The surface that this binder covers surrounds the active site of thioredoxin, a small bacterial protein that reduces disulfide bonds in other proteins. It is a mixed surface: an exposed tryptophan and a strip of oily side chains lie at its centre, with charged residues, both basic and acidic, around them. The binder is a 91-residue helical miniprotein. All structures and all effects on binding described here were computed by models; none was measured in an experiment.

The target, thioredoxin, has this sequence: MSVFSITNNNYHEEVVASGKPVLLDFWAPWCGPCKKLSPVVDKIAEENPHIKVGKVNVEEQRELAEKFHIMSIPALVLMKEGKAVASSVGVKPQAAIEKMLNS

The starting binder, the first incumbent, has this one: NEFYIEVLENWILTVEEAEGGLPVKDFMMLVNIFLKQVLEDPNIKPVIKEKLKKLFEKIEKIAKQKGEKFSKKQRKEIKEILKKSIEVLKQ

Co-folded model of the target and the binder:
């Protein structure tokens, strides 16, 4: 399985020490637009086995949302070697997300 | 200013499409992060910062009313404030 729930407790292991690029998807249960992005992100995870997808529930993981300065959801952050290298805000088509992955 | 406009446009959609209601605490976390970033951004004109600060004070007053979730009426009020904020950023 290439899609994980990311928390403060597993952040270092699953993201910083991942060994693969990690696409973080910041979301909340109340966020309608997040539901629109979720299947796109899931498809990207299926089509790109060389990356890991981590979903961060900002309702439960406020410290992580603040660390990444998340000011809007849904938000995507691409992590490489424990560092954020690209990000986006709002619902994006698959092609735009894949372009971000190749940055 | 285009990045901040995109954020506010996404907030309008989020406010409109909140499922089960829009939690005050979670939304205000996003609002506070946004306002801090704008006020600290040297590329934003001081007059725009002042106008946004005044508009966001209205959002803060709404958030201080009773309830853990914004009412439908409060969400409409917030949406109108966000539209005005976008107009300010376009100046």

Two binder helices and the loop between them made the contacts. On helix 1, F3 and V7 packed on target M71, E6 formed a salt bridge with target K92, and N10 hydrogen-bonded to target S72 and I73. In the loop, E19 paired with target K35, while L22 and P23 rested on target W30. On helix 2, D26 formed a salt bridge with target R62, and L30 and I33 covered the oily strip of target I70 and M71. Each mutant below was compared with the incumbent of its moment and replaced it only if it was predicted to be better.

The first mutant carried two swaps, E17K and I33V. E17, at the end of helix 1, shared a backbone-to-backbone hydrogen bond with target G32, packed on P33 and formed a salt bridge with target K36. I33, on helix 2, packed on target E66, H69, I70 and M71. Predicted affinity was essentially unchanged, so the incumbent stayed. K17 kept only the backbone bond, and V33 kept H69 and M71. The contacts lost were probably worth little on balance, though the pair cannot show what each swap did.

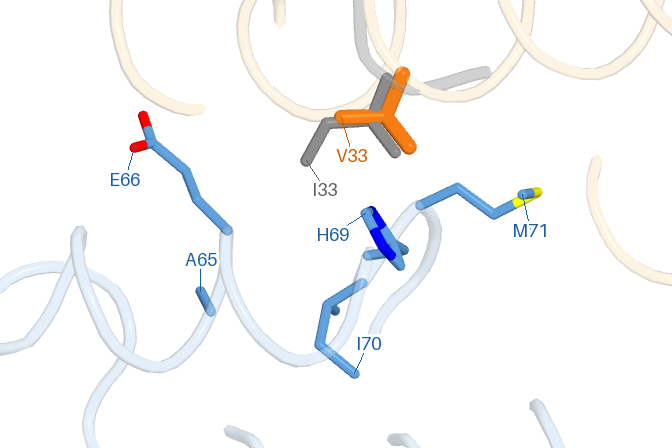
Close-up of the I33V swap, with the old side chain in gray, the new one in orange, and target residues A65, E66, H69, I70 and M71 in blue. The close-ups each come from a single predicted structure, whose polar contacts are dashed; a bond that most other predictions lack is treated as absent in the text.

Next came a single swap, W11K, in the middle of helix 1. The W11 side chain hydrogen-bonded to the backbone of target M71 and packed on S72. This mutant was predicted to bind far more tightly, and it became the incumbent. Yet K11 made the same two contacts as the tryptophan. Nearby, Y4 now packed on M71, and L30 shifted from S72 towards W30 and I73. Those small changes hardly explain so large a gain; perhaps a slimmer, charged chain simply suited this spot better than a bulky aromatic one.

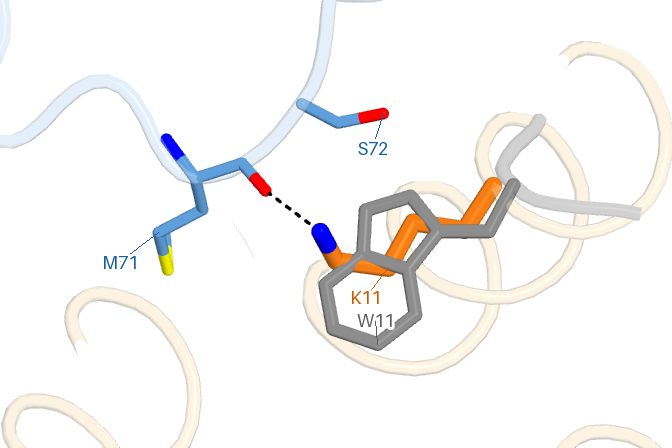
Close-up of the W11K swap, with target residues M71 and S72.

Three swaps followed together: L22F, K25M and I33V. L22 packed on target W30, K25 lay along target R62 despite their like charges, and I33 covered E66, H69, I70 and M71. The modelled interface deteriorated badly, and the incumbent was kept. F22 still touched W30 and V33 lost only E66, but M25 made little contact with R62. Binder T14 also lost its hydrogen bond to the backbone of I73. The larger ring at position 22 may have disturbed its neighbours, but the trio does not isolate a culprit.

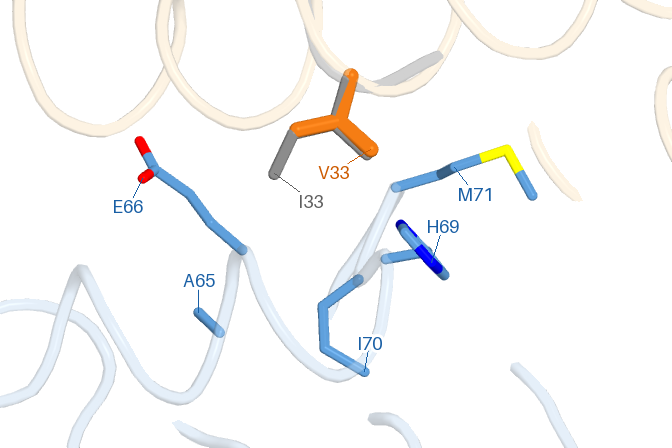
Close-up of the I33V swap, with target residues A65, E66, H69, I70 and M71.

The next mutant combined Y4F, K25R and K36R. Y4 packed on target M71, K25 on target R62, and K36, further along helix 2, had no steady partner. The mutant scored above the incumbent by a plain margin in the predictions and took its place. F4 kept its hold on M71, R25 came only loosely near R62, and R36 formed a salt bridge with target E66. That new pairing of opposite charges is the likeliest source of the gain, although the three swaps were not tested apart.

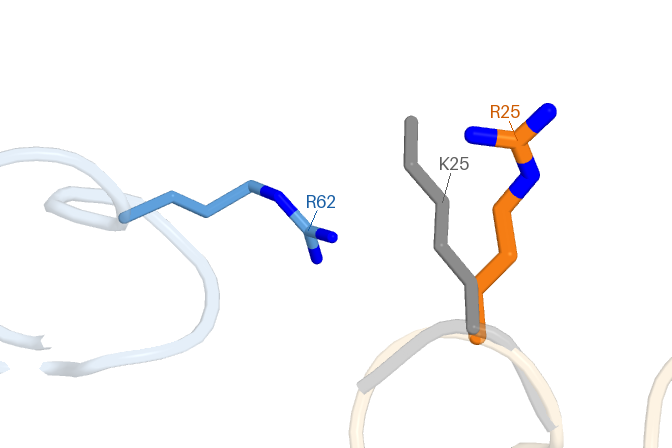
Close-up of the K25R swap, with target residue R62.

Helix 2 was changed again with M29P and Q37R. M29 packed on target V58, R62 and A65; Q37 packed on H69 and M71. The pair was expected to reduce affinity greatly, and the incumbent held. R37 stayed on M71 and its side chain hydrogen-bonded to the backbone of H69, whereas P29 touched nothing steadily. Proline fits poorly inside a helix, so M29P is the likelier cause.

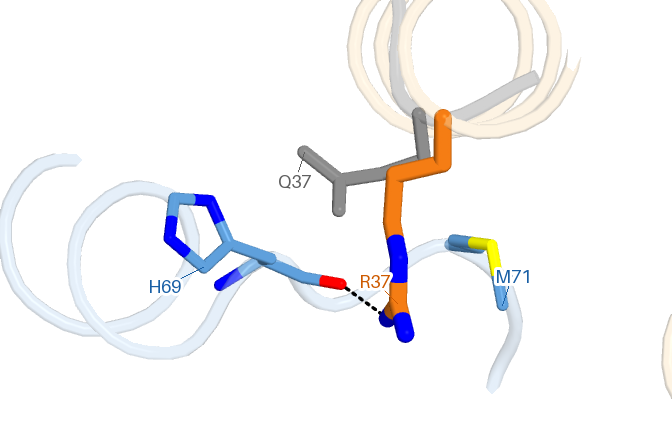
Close-up of the Q37R swap, with target residues H69 and M71.

On helix 1, E6S and N10K were made together. E6 held target K92 in a salt bridge. The N10 side chain hydrogen-bonded to S72 and to the backbone of I73, and also packed on V89. Predicted affinity was far lower, so nothing was carried forward. Neither S6 nor K10 had a steady target contact, and K11 and E19 lost some of theirs. Serine has no charge to offer K92, which probably accounts for part of the loss; the share due to N10K is unknown.

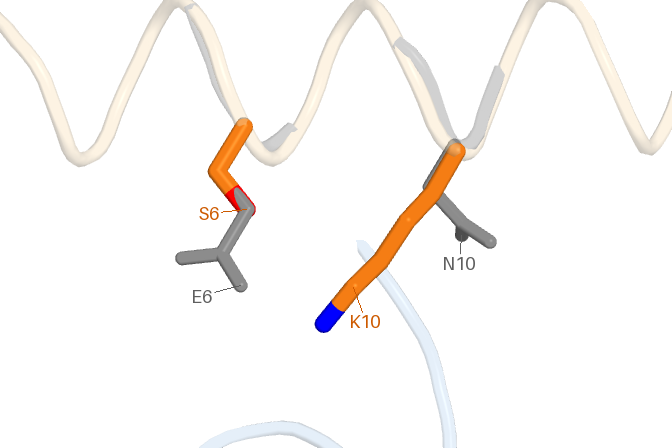
The E6S and N10K swaps, with the old binder laid onto the new pose; no target residue is close enough to be drawn.

Another trio joined E19F, L22A and D26F. E19 formed a backbone-to-backbone hydrogen bond with target W30, packed on G32 and K35, and paired with K35 in a salt bridge. L22 packed on W30, and D26 packed on W30 and E59 while forming a salt bridge with R62. This mutant was predicted to bind much more weakly, and the incumbent remained. All three new residues still touched the target, F19 keeping even its backbone bond, but both salt bridges were gone. Losing two acids that faced basic residues is a plausible reason, with the smaller A22 perhaps adding to it.

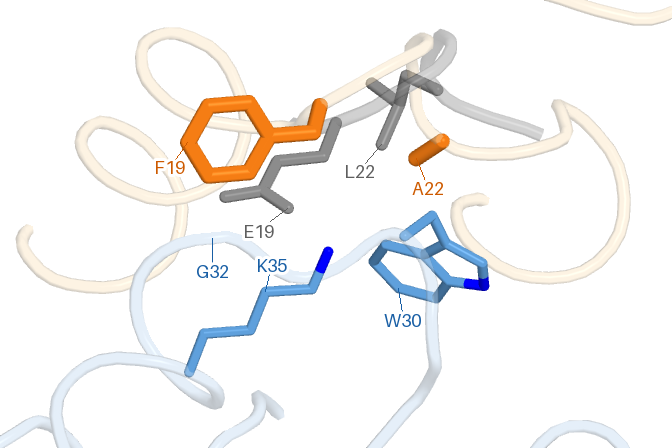
Close-up of the E19F and L22A swaps, with target residues W30, G32 and K35.

L13R and E19D came next. L13, on helix 1, only grazed target P33, while E19 had the loop contacts just described. The mutant scored level with the incumbent in the predictions, which therefore stayed. R13 still only grazed P33. D19 kept both the backbone bond to W30 and the salt bridge with K35, probably because aspartate carries the same charge on a shorter chain.

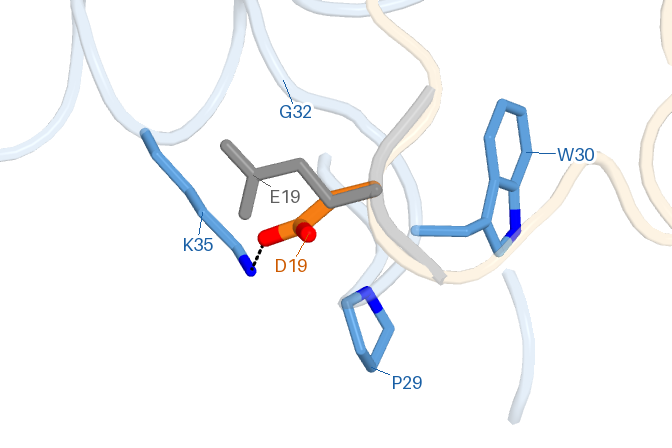
Close-up of the E19D swap, with target residues P29, W30, G32 and K35.

The same loop position was then changed alone, by E19A. At stake were the backbone bond to target W30, the packing on G32 and K35, and the salt bridge with K35. The modelled interface deteriorated sharply, and the swap was dropped. A19 had no steady contact at all. Alanine cannot pair with K35, and since even the backbone bond vanished, the loop itself had probably moved.

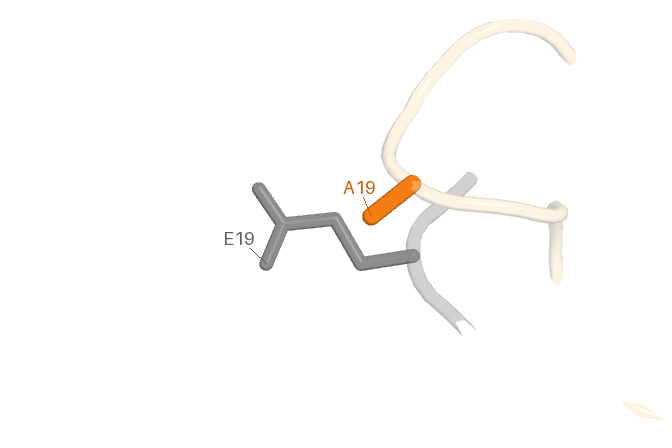
The E19A swap, with the old binder laid onto the new pose; no target residue is close enough to be drawn.

K84E changed a residue on helix 4, away from the target. K84 had no steady contact there, and neither did E84. Predicted affinity barely moved, and the incumbent stayed. Reversing a charge so far from the interface probably left little for the target to feel.

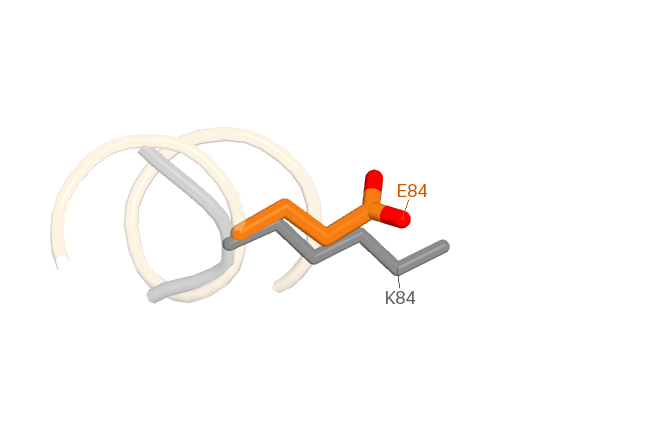
Close-up of the K84E swap; no target residue is close enough to be drawn.

A18R put a long, charged side chain in the loop, where A18 had only skimmed target W30. The mutant was expected to bind far more weakly, so A18 was retained. The model could not settle on how this mutant would sit against thioredoxin, so its contacts cannot be read. Arginine may simply be too large for a spot that alanine filled.

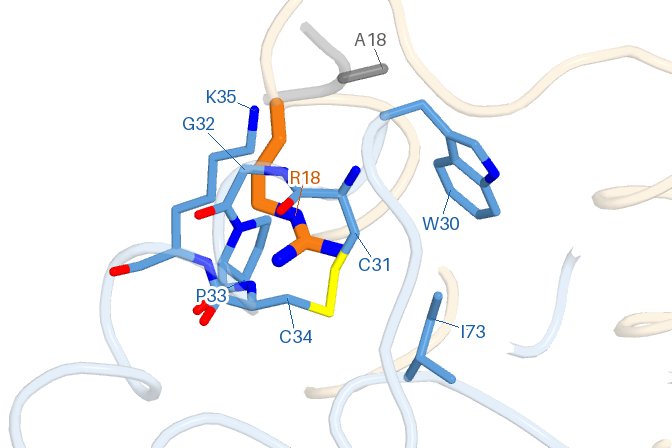
Close-up of the A18R swap, with the mutant laid onto the earlier design's pose and target residues W30, C31, G32, P33, C34, K35 and I73.

The following mutant held E17M, L22M and R36Y. E17 had its backbone bond to target G32, its packing on P33 and its salt bridge with target K36; L22 packed on W30; R36 paired with E66. The trio scored far below the incumbent in the predictions and was set aside. M17 packed on G32, P33 and K36 but lost the backbone bond, M22 stayed on W30, and Y36 found no steady partner. Two salt bridges disappeared together, a likely contributor, though the blame cannot be divided.

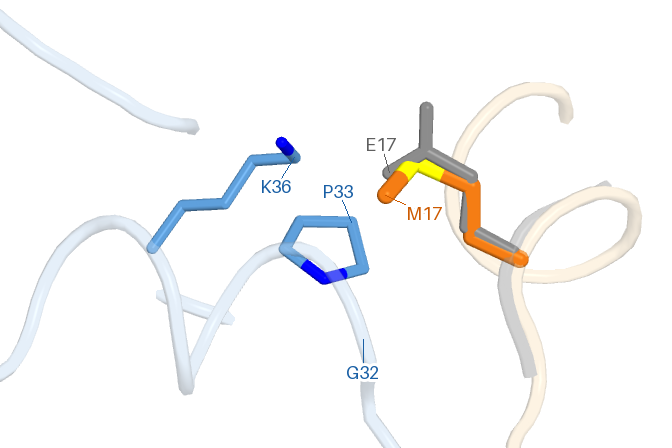
Close-up of the E17M swap, with target residues G32, P33 and K36.

F3S and V31T were tried as a pair. F3, near the start of helix 1, packed on target M71, while V31, on helix 2, had no steady contact. This mutant was predicted to bind more tightly, by a plain margin, and became the incumbent. S3 touched nothing, and T31 only brushed M71. The one clear gain was a hydrogen bond from D26 to W30, which may have helped; the contacts do not otherwise explain why losing a phenylalanine did no harm.

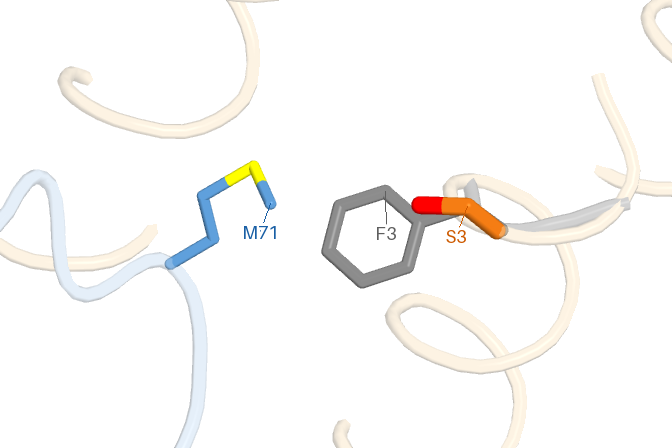
Close-up of the F3S swap, with target residue M71.

I33P tested position 33 by itself. I33 packed on target E66, H69, I70 and M71. The swap was expected to reduce affinity plainly, and the incumbent held. P33 made only faint contact with I70 and M71, and neighbours suffered too: F4 lost M71, K11 lost S72, and R36 lost its salt bridge with E66. A proline within the helix probably disturbed more than its own position.

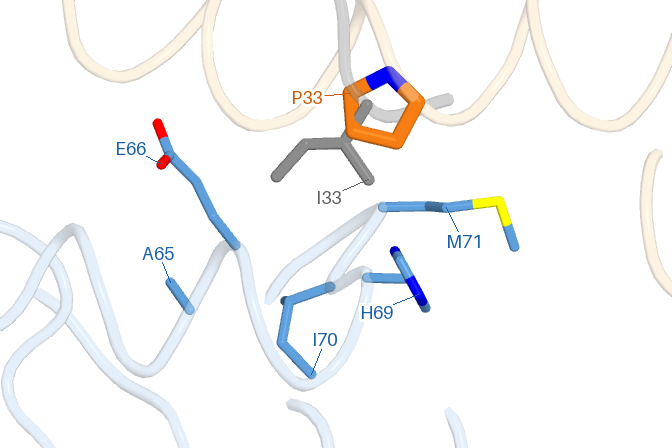
Close-up of the I33P swap, with target residues A65, E66, H69, I70 and M71.

A18V and F34E were next. A18 sat lightly by target W30, and F34, on helix 2, packed on M71. Taken together they left predicted affinity about where it was, and neither was adopted. V18 packed on W30, and E34 still lay against M71. N10 gained a hydrogen bond to the backbone of P74, and T14 a contact with C31. These extras may have offset the loss of an oily ring beside M71.

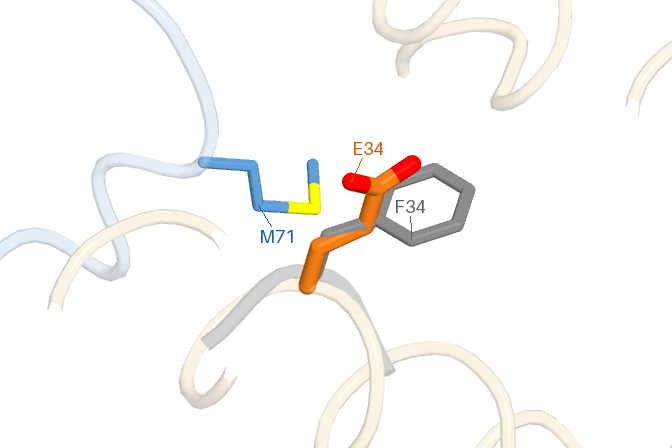
Close-up of the F34E swap, with target residue M71.

E19R, P23G and R25K arrived as a trio. E19 held target K35 and W30, P23 packed on W30, and R25 packed on R62. The modelled interface became much worse, and the incumbent was kept. R19 retained only the backbone bond to W30, while G23 and K25 hardly met their old partners. A positive charge facing K35 would be expected to repel it, although the other two swaps may also have cost something.

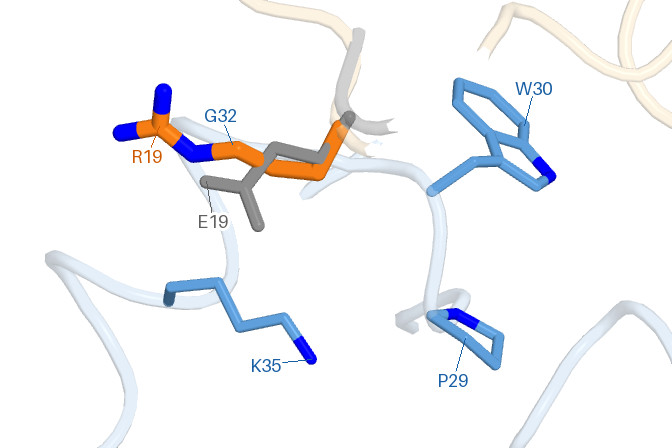
Close-up of the E19R swap, with target residues P29, W30, G32 and K35.

The pair E17L and D26K followed. E17 now had its backbone bond to target G32 and its packing on P33. D26 hydrogen-bonded to W30, packed on W30 and E59, and formed a salt bridge with R62. Predicted affinity was plainly lower, and both swaps were left behind. L17 kept the contacts of E17, but K26 kept only E59, and M29 lost V58 and A65. Placing lysine where an acid had met R62 is the likelier fault.

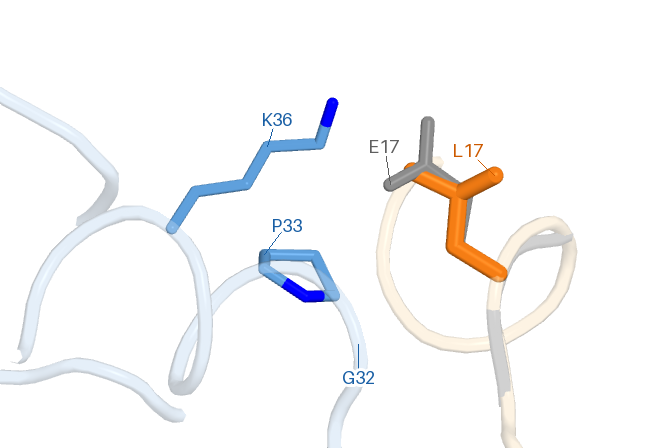
Close-up of the E17L swap, with target residues G32, P33 and K36.

V7L, R25V and L30K were then combined. V7 packed on target M71 and V89, R25 on R62, and L30 on W30, I70 and I73. The mutant was predicted to bind far more weakly, and the incumbent stayed. The model gave no trustworthy placement, so the new contacts are unknown. Burying a lysine's charge among oily residues at position 30 is a reasonable suspect, but not an isolated one.

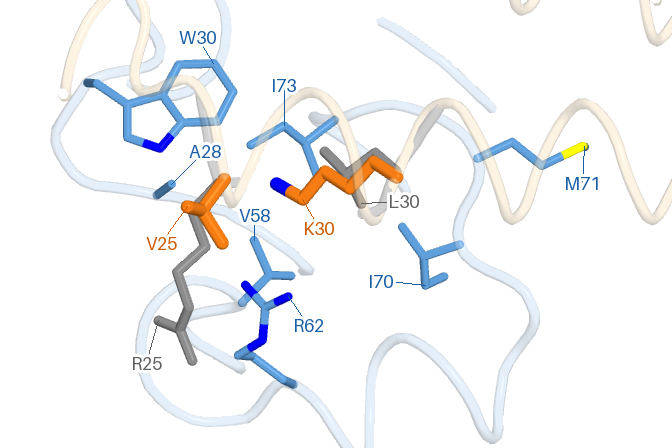
Close-up of the R25V and L30K swaps, with the mutant laid onto the earlier design's pose and target residues A28, W30, V58, R62, I70, M71 and I73.

E19D returned, this time alone. E19 still had its backbone bond to target W30, its packing on G32 and K35, and its salt bridge with K35. The mutant scored about level with the incumbent in the predictions and did not replace it. D19 kept the bond and the salt bridge and packed on W30 instead of G32 and K35. Keeping the negative charge seems to have been enough.

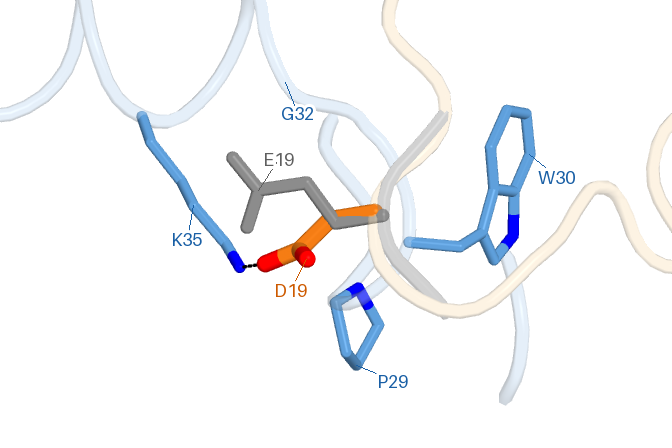
Close-up of the E19D swap, with target residues P29, W30, G32 and K35.

The best design overall was therefore the mutant that added F3S and V31T to W11K, Y4F, K25R and K36R. It was predicted to bind far more tightly than the starting binder, and its sequence is: NESFIEVLENKILTVEEAEGGLPVRDFMMLTNIFLRQVLEDPNIKPVIKEKLKKLFEKIEKIAKQKGEKFSKKQRKEIKEILKKSIEVLKQ

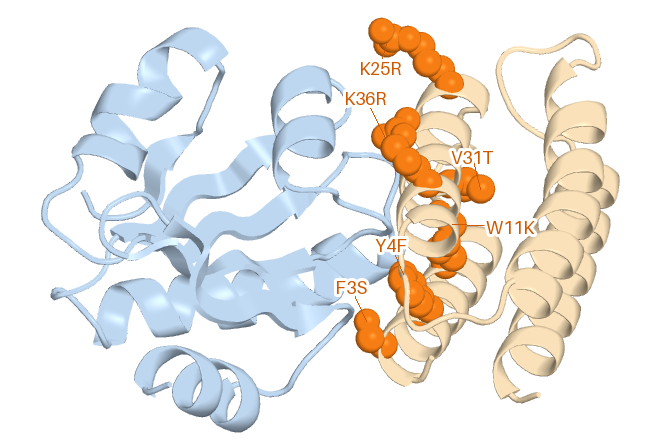
The whole final complex, with the target in pale blue, the binder in pale orange, and the side chains that differ from the start shown as orange spheres.

For this face of thioredoxin, the predictions favor an acid at binder position 19, facing target K35: aspartate served as well as glutamate, alanine alone was costly, and phenylalanine and arginine appeared only in losing groups. An acid at 26, facing R62, looks similarly valuable, though its replacements were never tested alone. E6 and N10 are best kept as well, on the evidence of one losing pair. Lysine at 11 was strongly favored over tryptophan, and arginine at 36, within reach of E66, came with a winning group.

The oily strip around W30, I70 and M71 calls for leucine at 30 and a branched oily residue at 33, where valine was tolerated in one pair. Leucine at 22 is the safest choice, since phenylalanine, alanine and methionine each came with losses, always in company. Not every oily contact mattered: serine at 3 and glutamate at 34 were accepted in their pairs. What to avoid is proline within helix 2, a large charged residue at 18, and a basic residue facing K35 or R62 in place of an acid.